# Shaping a nanobody against a YbaB/EbfC family protein

Our target is a YbaB/EbfC DNA-binding family protein from Streptomyces.

Target sequence: MTTPYDDEIDDLLRDYQDQRARLGDLQRSINEVAVTVTASRQVVRVTVGPQGQLLSVEFPTGAYRRLTPAELAEVLMTTFGQARDEAIAEVASMVAGGLPEGLDAEELLRGKADLTGILPEDPRMPATVRSYVETGRPARAEDSHDE

Starting nanobody: QVQLQESGGGLVAAGGSLRLSCAASGNTFSILLRGWYRQAPGKERELVASIRNSGKINYADSVKGRFTISRDNAKNTVYLAMASLKPEDTAVYYCAAAPQIVELDGIPVESAFDYWGQGTQVTVSS

Co-folded model of the target and the binder:
Amino acid sequence: MTTPYDDEIDDLLRDYQDQRARLGDLQRSINEVAVTVTASRQVVRVTVGPQGQLLSVEFPTGAYRRLTPAELAEVLMTTFGQARDEAIAEVASMVAGGLPEGLDAEELLRGKADLTGILPEDPRMPATVRSYVETGRPARAEDSHDE
Amino acid sequence: QVQLQESGGGLVAAGGSLRLSCAASGNTFSILLRGWYRQAPGKERELVASIRNSGKINYADSVKGRFTISRDNAKNTVYLAMASLKPEDTAVYYCAAAPQIVELDGIPVESAFDYWGQGTQVTVSS
Repeated sequence: MTTPYDDEIDDLLRDYQDQRARLGDLQRSINEVAVTVTASRQVVRVTVGPQGQLLSVEFPTGAYRRLTPAELAEVLMTTFGQARDEAIAEVASMVAGGLPEGLDAEELLRGKADLTGILPEDPRMPATVRSYVETGRPARAEDSHDE
Repeated sequence: QVQLQESGGGLVAAGGSLRLSCAASGNTFSILLRGWYRQAPGKERELVASIRNSGKINYADSVKGRFTISRDNAKNTVYLAMASLKPEDTAVYYCAAAPQIVELDGIPVESAFDYWGQGTQVTVSS
């Protein structure tokens, strides 16, 4: 026979597991972000990854040969900036729903804050339930506490 | 794999409205870009509208102000609301999805779209 605690724990565990699955999907989606931008006249093509990192630079045509080194460097940096801004915007939109009020996801991703440790464990999960989910052991009453 | 299913096509009088829907199923968590293409008989397929996961939208010039792309994340569905329809809007409309953003001059490139629906016919009568 099921007690009220059994149903409540099952519901909380299901909610937690659903949230963990969504976070796992989110992490995979972030890791796979790639933005490719090709400059006008196909002078240069740049691909940028989820941390704003440069993944590749290609010259799809011979058009780069008509530029001085200074001009080519300027187009490359502009194209990289565009691709980086777009990659960061996509990652920021993926994480925006999980940030505390007053934090800007794009600013955090651009290096204004260390993202490690910013995404807390679900602070709304009661400690007794979190202990059970993370360790697999039933929580004791003294493990719960007021937030 | 991602599967896309269009609905909402049909016959409509000029000046009328239709709303197309594109439901996605499968492993959609990696999709960054969804959009609508159309192909009229004897013409090349063209981008009508696209929406990025970040919310950025592109429209073809021929549909700006008349068509609106939107999405419902809970239903994993993208919509194309078409208003003030003209006979030249007659085409097969395809839903498409891309796992990466590839641009040329700020416009998504068709070859980046890995997933396509079977298409839905829209016919605008004069």

Every structure and binding outcome here is a computer prediction, not a measurement.

## The CDR1 contacts

We begin by changing the binder's leucine 32 to phenylalanine, numbering sequentially along each chain. Should this mutation be adopted, the target is predicted to be held far more weakly. Leu32 rests against the target's Val33, and with phenylalanine there, no reliable docked arrangement emerges. I suspect the ring is too bulky for the space. The starting design remains our incumbent, the best so far.

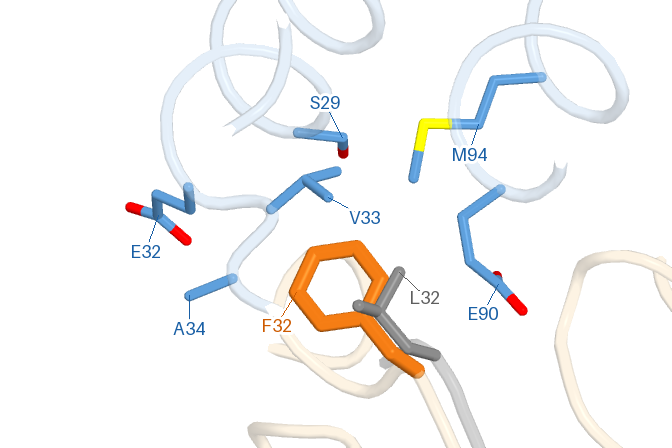
Leucine 32 to phenylalanine, with the old side chain in gray, the new one in orange, and target residues including Val33 and Met94 in blue. Throughout, dashed lines are the polar contacts of just the one model drawn; the text follows the consensus of the predictions, so the two can differ.

The next step combines phenylalanine 29 to leucine, isoleucine 101 to proline and leucine 104 to valine. Here's my read on the trio: probably a large loss in predicted affinity. In the incumbent, Phe29 lies against the target's Asp25 and Arg28, Leu104 touches its Thr38, and Ile101 makes backbone hydrogen bonds with its Ala34 and Thr36. Proline has no amide hydrogen to donate, so it could break that pairing. But the variant cannot be placed with confidence, and I can't single out one mutation.

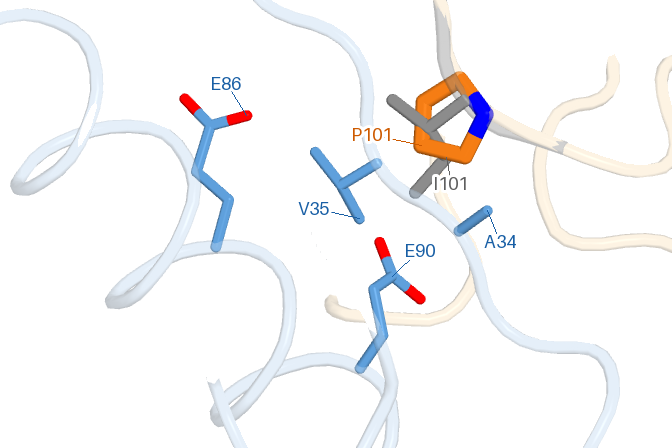
Isoleucine 101 to proline, with the target's Ala34, Val35, Glu86 and Glu90.

Now we take phenylalanine 29 to asparagine, serine 30 to glutamine and isoleucine 101 to leucine. According to the prediction, these make the binder much worse at holding the target, and its position becomes uncertain. Ser30 only grazes the target's Ser29 and Glu32. Losing the Phe29 ring may matter more, as may reshaping the side chain that fits against the target's Val35 and Glu90, but the effects are tangled together.

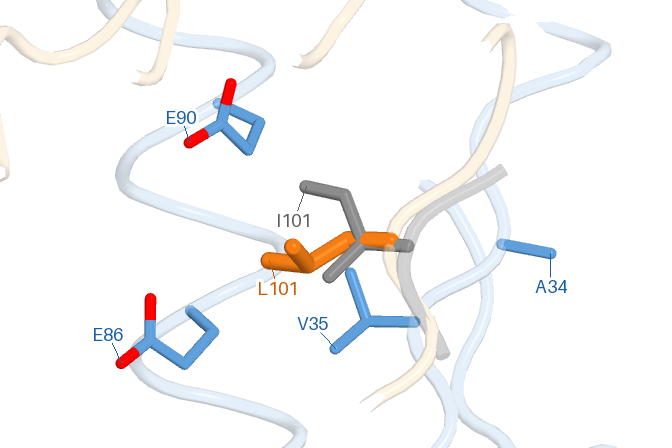
Isoleucine 101 to leucine, beside the target's Ala34, Val35, Glu86 and Glu90.

## CDR2 and the helix around Glu90

In CDR2 we change serine 54 to leucine. Should we adopt it, the expected hold on the target is far weaker. Ser54 hydrogen-bonds to the target's Glu90 through both its backbone and its hydroxyl. Leucine gives no dependable complex, plausibly because it replaces that hydroxyl with greasy bulk beside a charge.

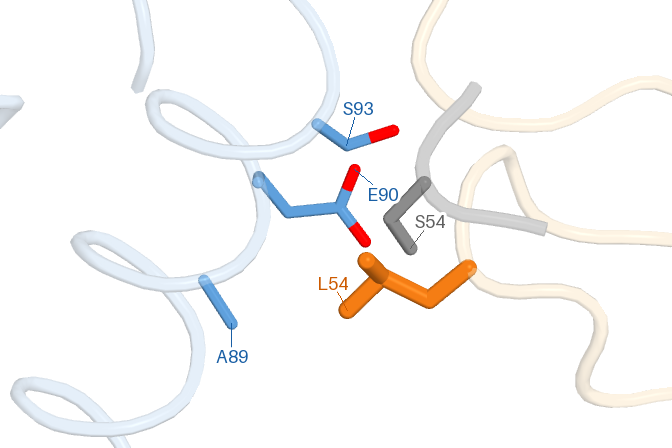
Serine 54 to leucine, near the target's Ala89, Glu90 and Ser93.

What about serine 54 to proline? My read is probably a steep drop in computed affinity. Proline has neither the hydroxyl nor the backbone amide hydrogen, so both links to the target's Glu90 would be at risk. That is an inference, since again there is no trustworthy structure to inspect.

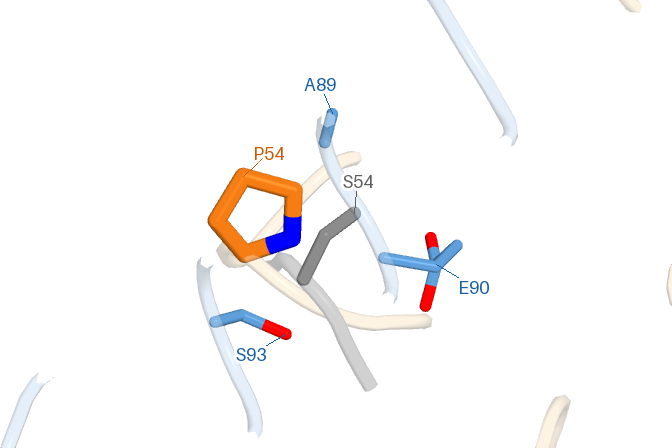
Serine 54 to proline, laid onto the incumbent's pose, with the target's Ala89, Glu90 and Ser93.

This step joins leucine 32 to phenylalanine, serine 54 to aspartate and glutamate 103 to leucine. The prediction says they leave the binder far worse at holding the target, with no settled way to dock. Phe32 is already damaging alone, and Asp54 would put a negative charge beside the target's Glu90. The binder's Glu103 pairs its backbone with the target's Thr36 and Thr38, but in this company we can't judge its replacement.

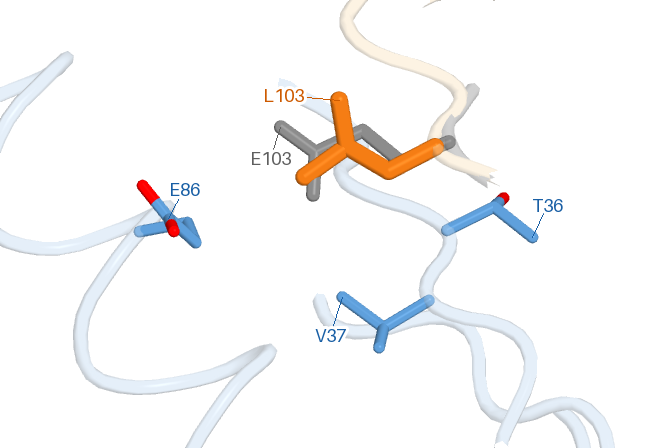
Glutamate 103 to leucine, with the target's Thr36, Val37 and Glu86.

## CDR3 along the target's strand

Still on the starting design, we change glutamine 100 to tyrosine. Should this go in, the target is expected to be held far more loosely. Gln100 sits against the target's Ala34, at the start of the strand. The tyrosine variant has no convincing placement, so its contacts can't tell us why.

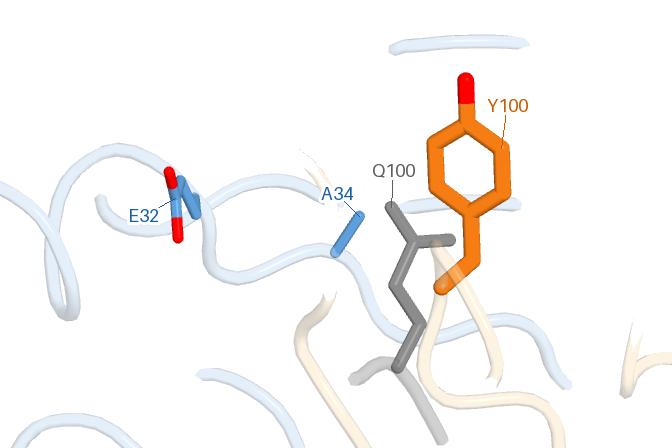
Glutamine 100 to tyrosine, near the target's Glu32 and Ala34.

Further along comes leucine 104 to glutamate. Here's my read: probably a gain in predicted affinity. Leucine simply leans on the target's Thr38. Glutamate keeps that contact and also reaches the target's Gln42 with a hydrogen bond, which suggests that this polar patch suits a longer, polar side chain. The Glu104 design becomes the incumbent.

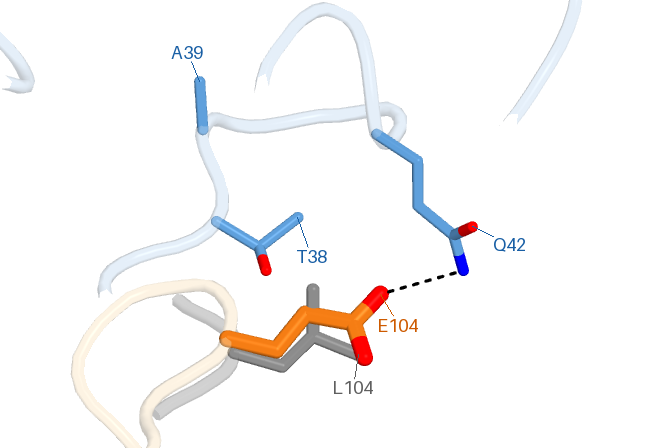
Leucine 104 to glutamate, with the target's Thr38, Ala39 and Gln42.

## The acidic helix and the neighboring strand

Next is asparagine 53 to tyrosine. According to the prediction, it makes the binder no better or worse at holding the target. Asn53 just brushes the target's Glu90, Ser93 and Met94, while the ring settles against the latter two. The binder's Ser54 meanwhile loses contact with the target's Ala89, so the effects may cancel. We keep the incumbent.

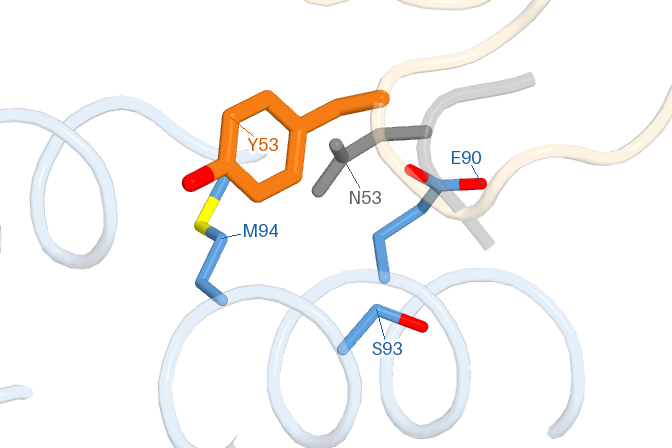
Asparagine 53 to tyrosine, beside the target's Glu90, Ser93 and Met94.

Now we try glutamate 103 to leucine by itself. Should it be adopted, the target is predicted to be held more tightly. Glu103 sits close to the target's Glu86, negative against negative. Leucine preserves the backbone bonds to the target's Thr36 and Thr38 and lies against Glu86, although the binder's Arg52 slips away from the target's Glu90. Relief of repulsion is the likely benefit, and we carry Leu103 forward. Notice that a useful mutation can hide inside a losing trio.

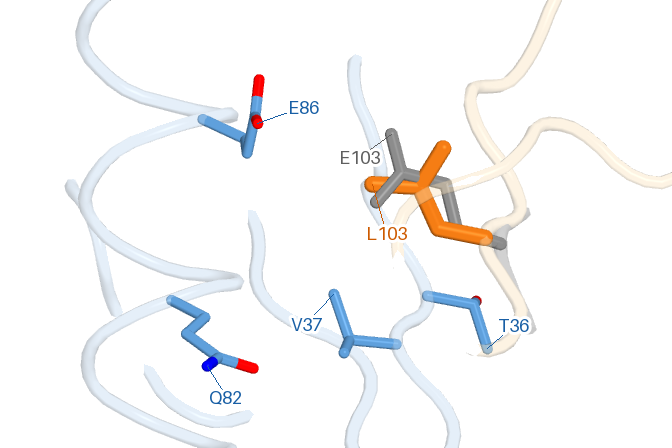
Glutamate 103 to leucine, with the target's Thr36, Val37, Gln82 and Glu86.

Then we change arginine 52 to threonine. My read on this one is probably a rise in modelled affinity. Arginine's salt bridge to the target's Glu86 gives way to a hydrogen bond from threonine to its Glu90. CDR3 adjusts too: Ile101 takes over from Leu103 against Glu86, Glu104 picks up its hydrogen bond to the target's Gln42 again, and Asp105 pairs backbones with the target's Thr38. Perhaps the smaller residue lets the loops seat better. Thr52 joins the incumbent.

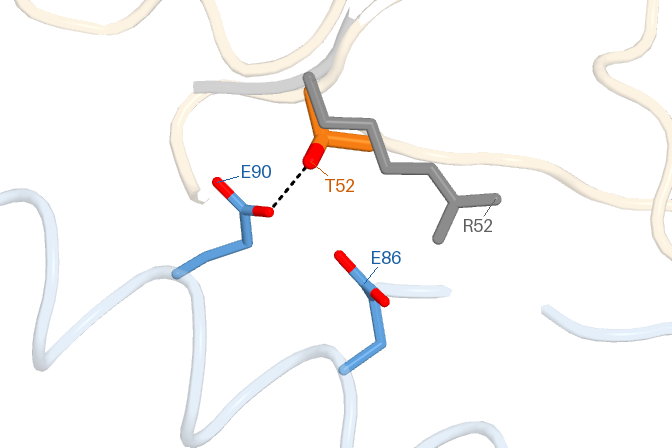
Arginine 52 to threonine, near the target's Glu86 and Glu90.

The following step brings asparagine 53 to tyrosine, valine 102 to aspartate and aspartate 105 to asparagine. According to the prediction, together they make the binder better at holding the target. Tyr53 keeps a backbone hydrogen bond to the target's Glu90 and trades another, to Ser93, for packing on Ser93 and Met94. Asp102 touches the target's Thr36 just as valine does. Asn105 retains the hydrogen bond to the target's Ser40, but gives up the packing there and the backbone bond to Thr38.

Elsewhere, the binder's Gln100 gains hydrogen bonds to the target's backbone at Glu32 and Ala34, plus contact with Val33, while the binder's Phe29 loses its backbone bond to the target's Ser29. No single mutation can take the credit, and all three go forward.

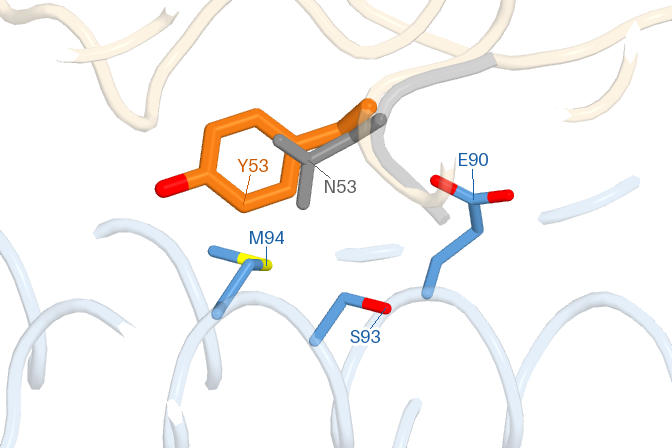
Asparagine 53 to tyrosine, with the target's Glu90, Ser93 and Met94.

## The flanks of the paired strand

From there we change asparagine 105 to serine. Should that be adopted, we expect the target to be held far more weakly. Serine makes no lasting contact, perhaps because it is too short to reach the target's Ser40 as both aspartate and asparagine do. Distant contacts shift as well: Gln100 loses its touch on the target's Val33 and its bond to Ala34, while Ser54 and Leu103 gain contacts with the target's Glu86. Asn105 stays.

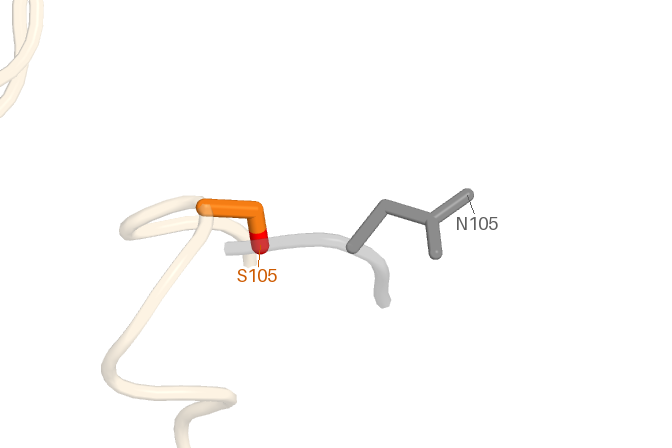
Asparagine 105 to serine, with the old binder laid onto the new pose and no target residue near enough to draw.

We return to glutamine 100 to tyrosine, now on the current incumbent. Here's my read: probably no real difference in predicted affinity. Tyrosine keeps only the packing on the target's Ala34, giving up the Val33 contact and the hydrogen bonds. The contacts don't explain why this is tolerated here yet so costly in the starting design; the rest of the sequence evidently matters. We keep Gln100.

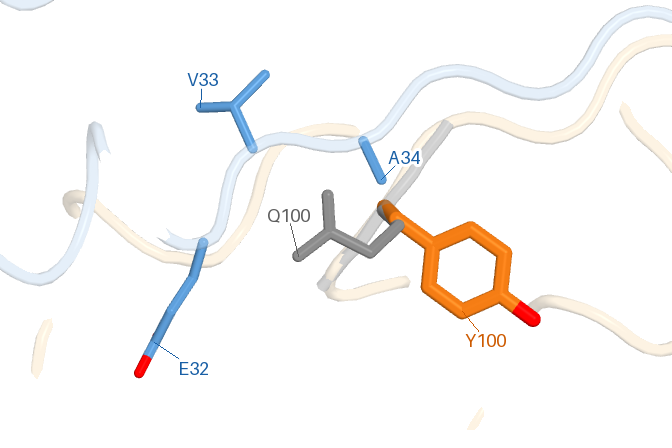
Glutamine 100 to tyrosine, beside the target's Glu32, Val33 and Ala34.

Now comes a charge reversal, glutamate 104 to lysine. By the prediction, it leaves the binder about equally good at holding the target. In this incumbent Glu104 touches only the target's Thr38, and lysine touches both Thr38 and Gln42. I infer that reach and polarity matter more here than the sign of the charge. The incumbent stands.

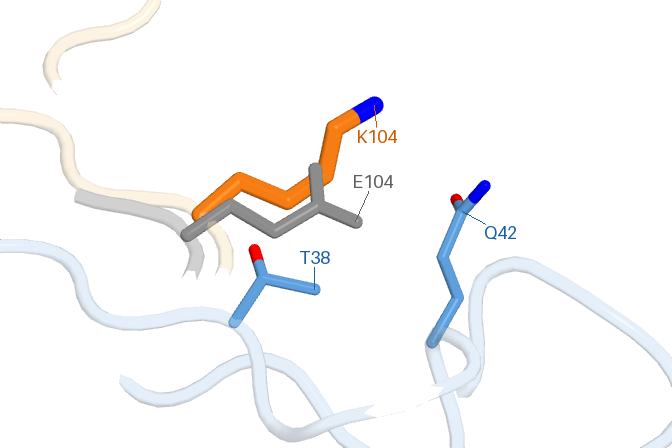
Glutamate 104 to lysine, with the target's Thr38 and Gln42.

## The whole interface

The best design overall carries Thr52, Tyr53, Asp102, Leu103, Glu104 and Asn105. It is predicted to bind far better than the start, and its interface is modelled with confidence.

Final nanobody: QVQLQESGGGLVAAGGSLRLSCAASGNTFSILLRGWYRQAPGKERELVASITYSGKINYADSVKGRFTISRDNAKNTVYLAMASLKPEDTAVYYCAAAPQIDLENGIPVESAFDYWGQGTQVTVSS

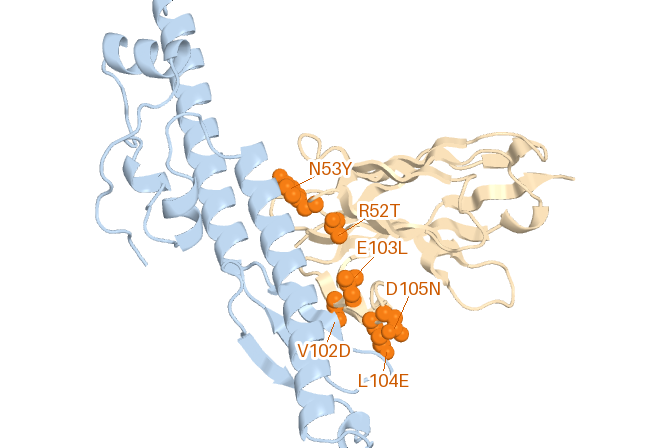
The final complex, with the target in pale blue, the binder in pale orange, and side chains that differ from the start as orange spheres.

So what does this target want? The predictions favor a CDR3 that pairs with the target's strand from Ala34 to Thr38, through the backbones of Ile101 and Leu103. Along that loop they favor leucine over glutamate at 103, a long polar residue of either charge at 104, and a side chain at 105 that can hydrogen-bond to the target's Ser40. Glutamine is the safer choice at 100.

Against the acidic helix, they favor small hydroxyl residues at binder positions 52 and 54 to bond with the target's Glu90, while Lys56 keeps its salt bridge to the target's Glu86. Tyrosine fits at 53 but brings no predicted gain alone. In CDR1, the best design keeps Leu32 on the target's Val33 and the Phe29 ring along the target's helix from Arg22 to Ser29.

The predictions argue against a ring at binder position 32, leucine or proline at 54, serine at 105, and negative charge facing the target's Glu86. Replacing Phe29 or Ile101 also looks risky, though that evidence comes only from combined mutations.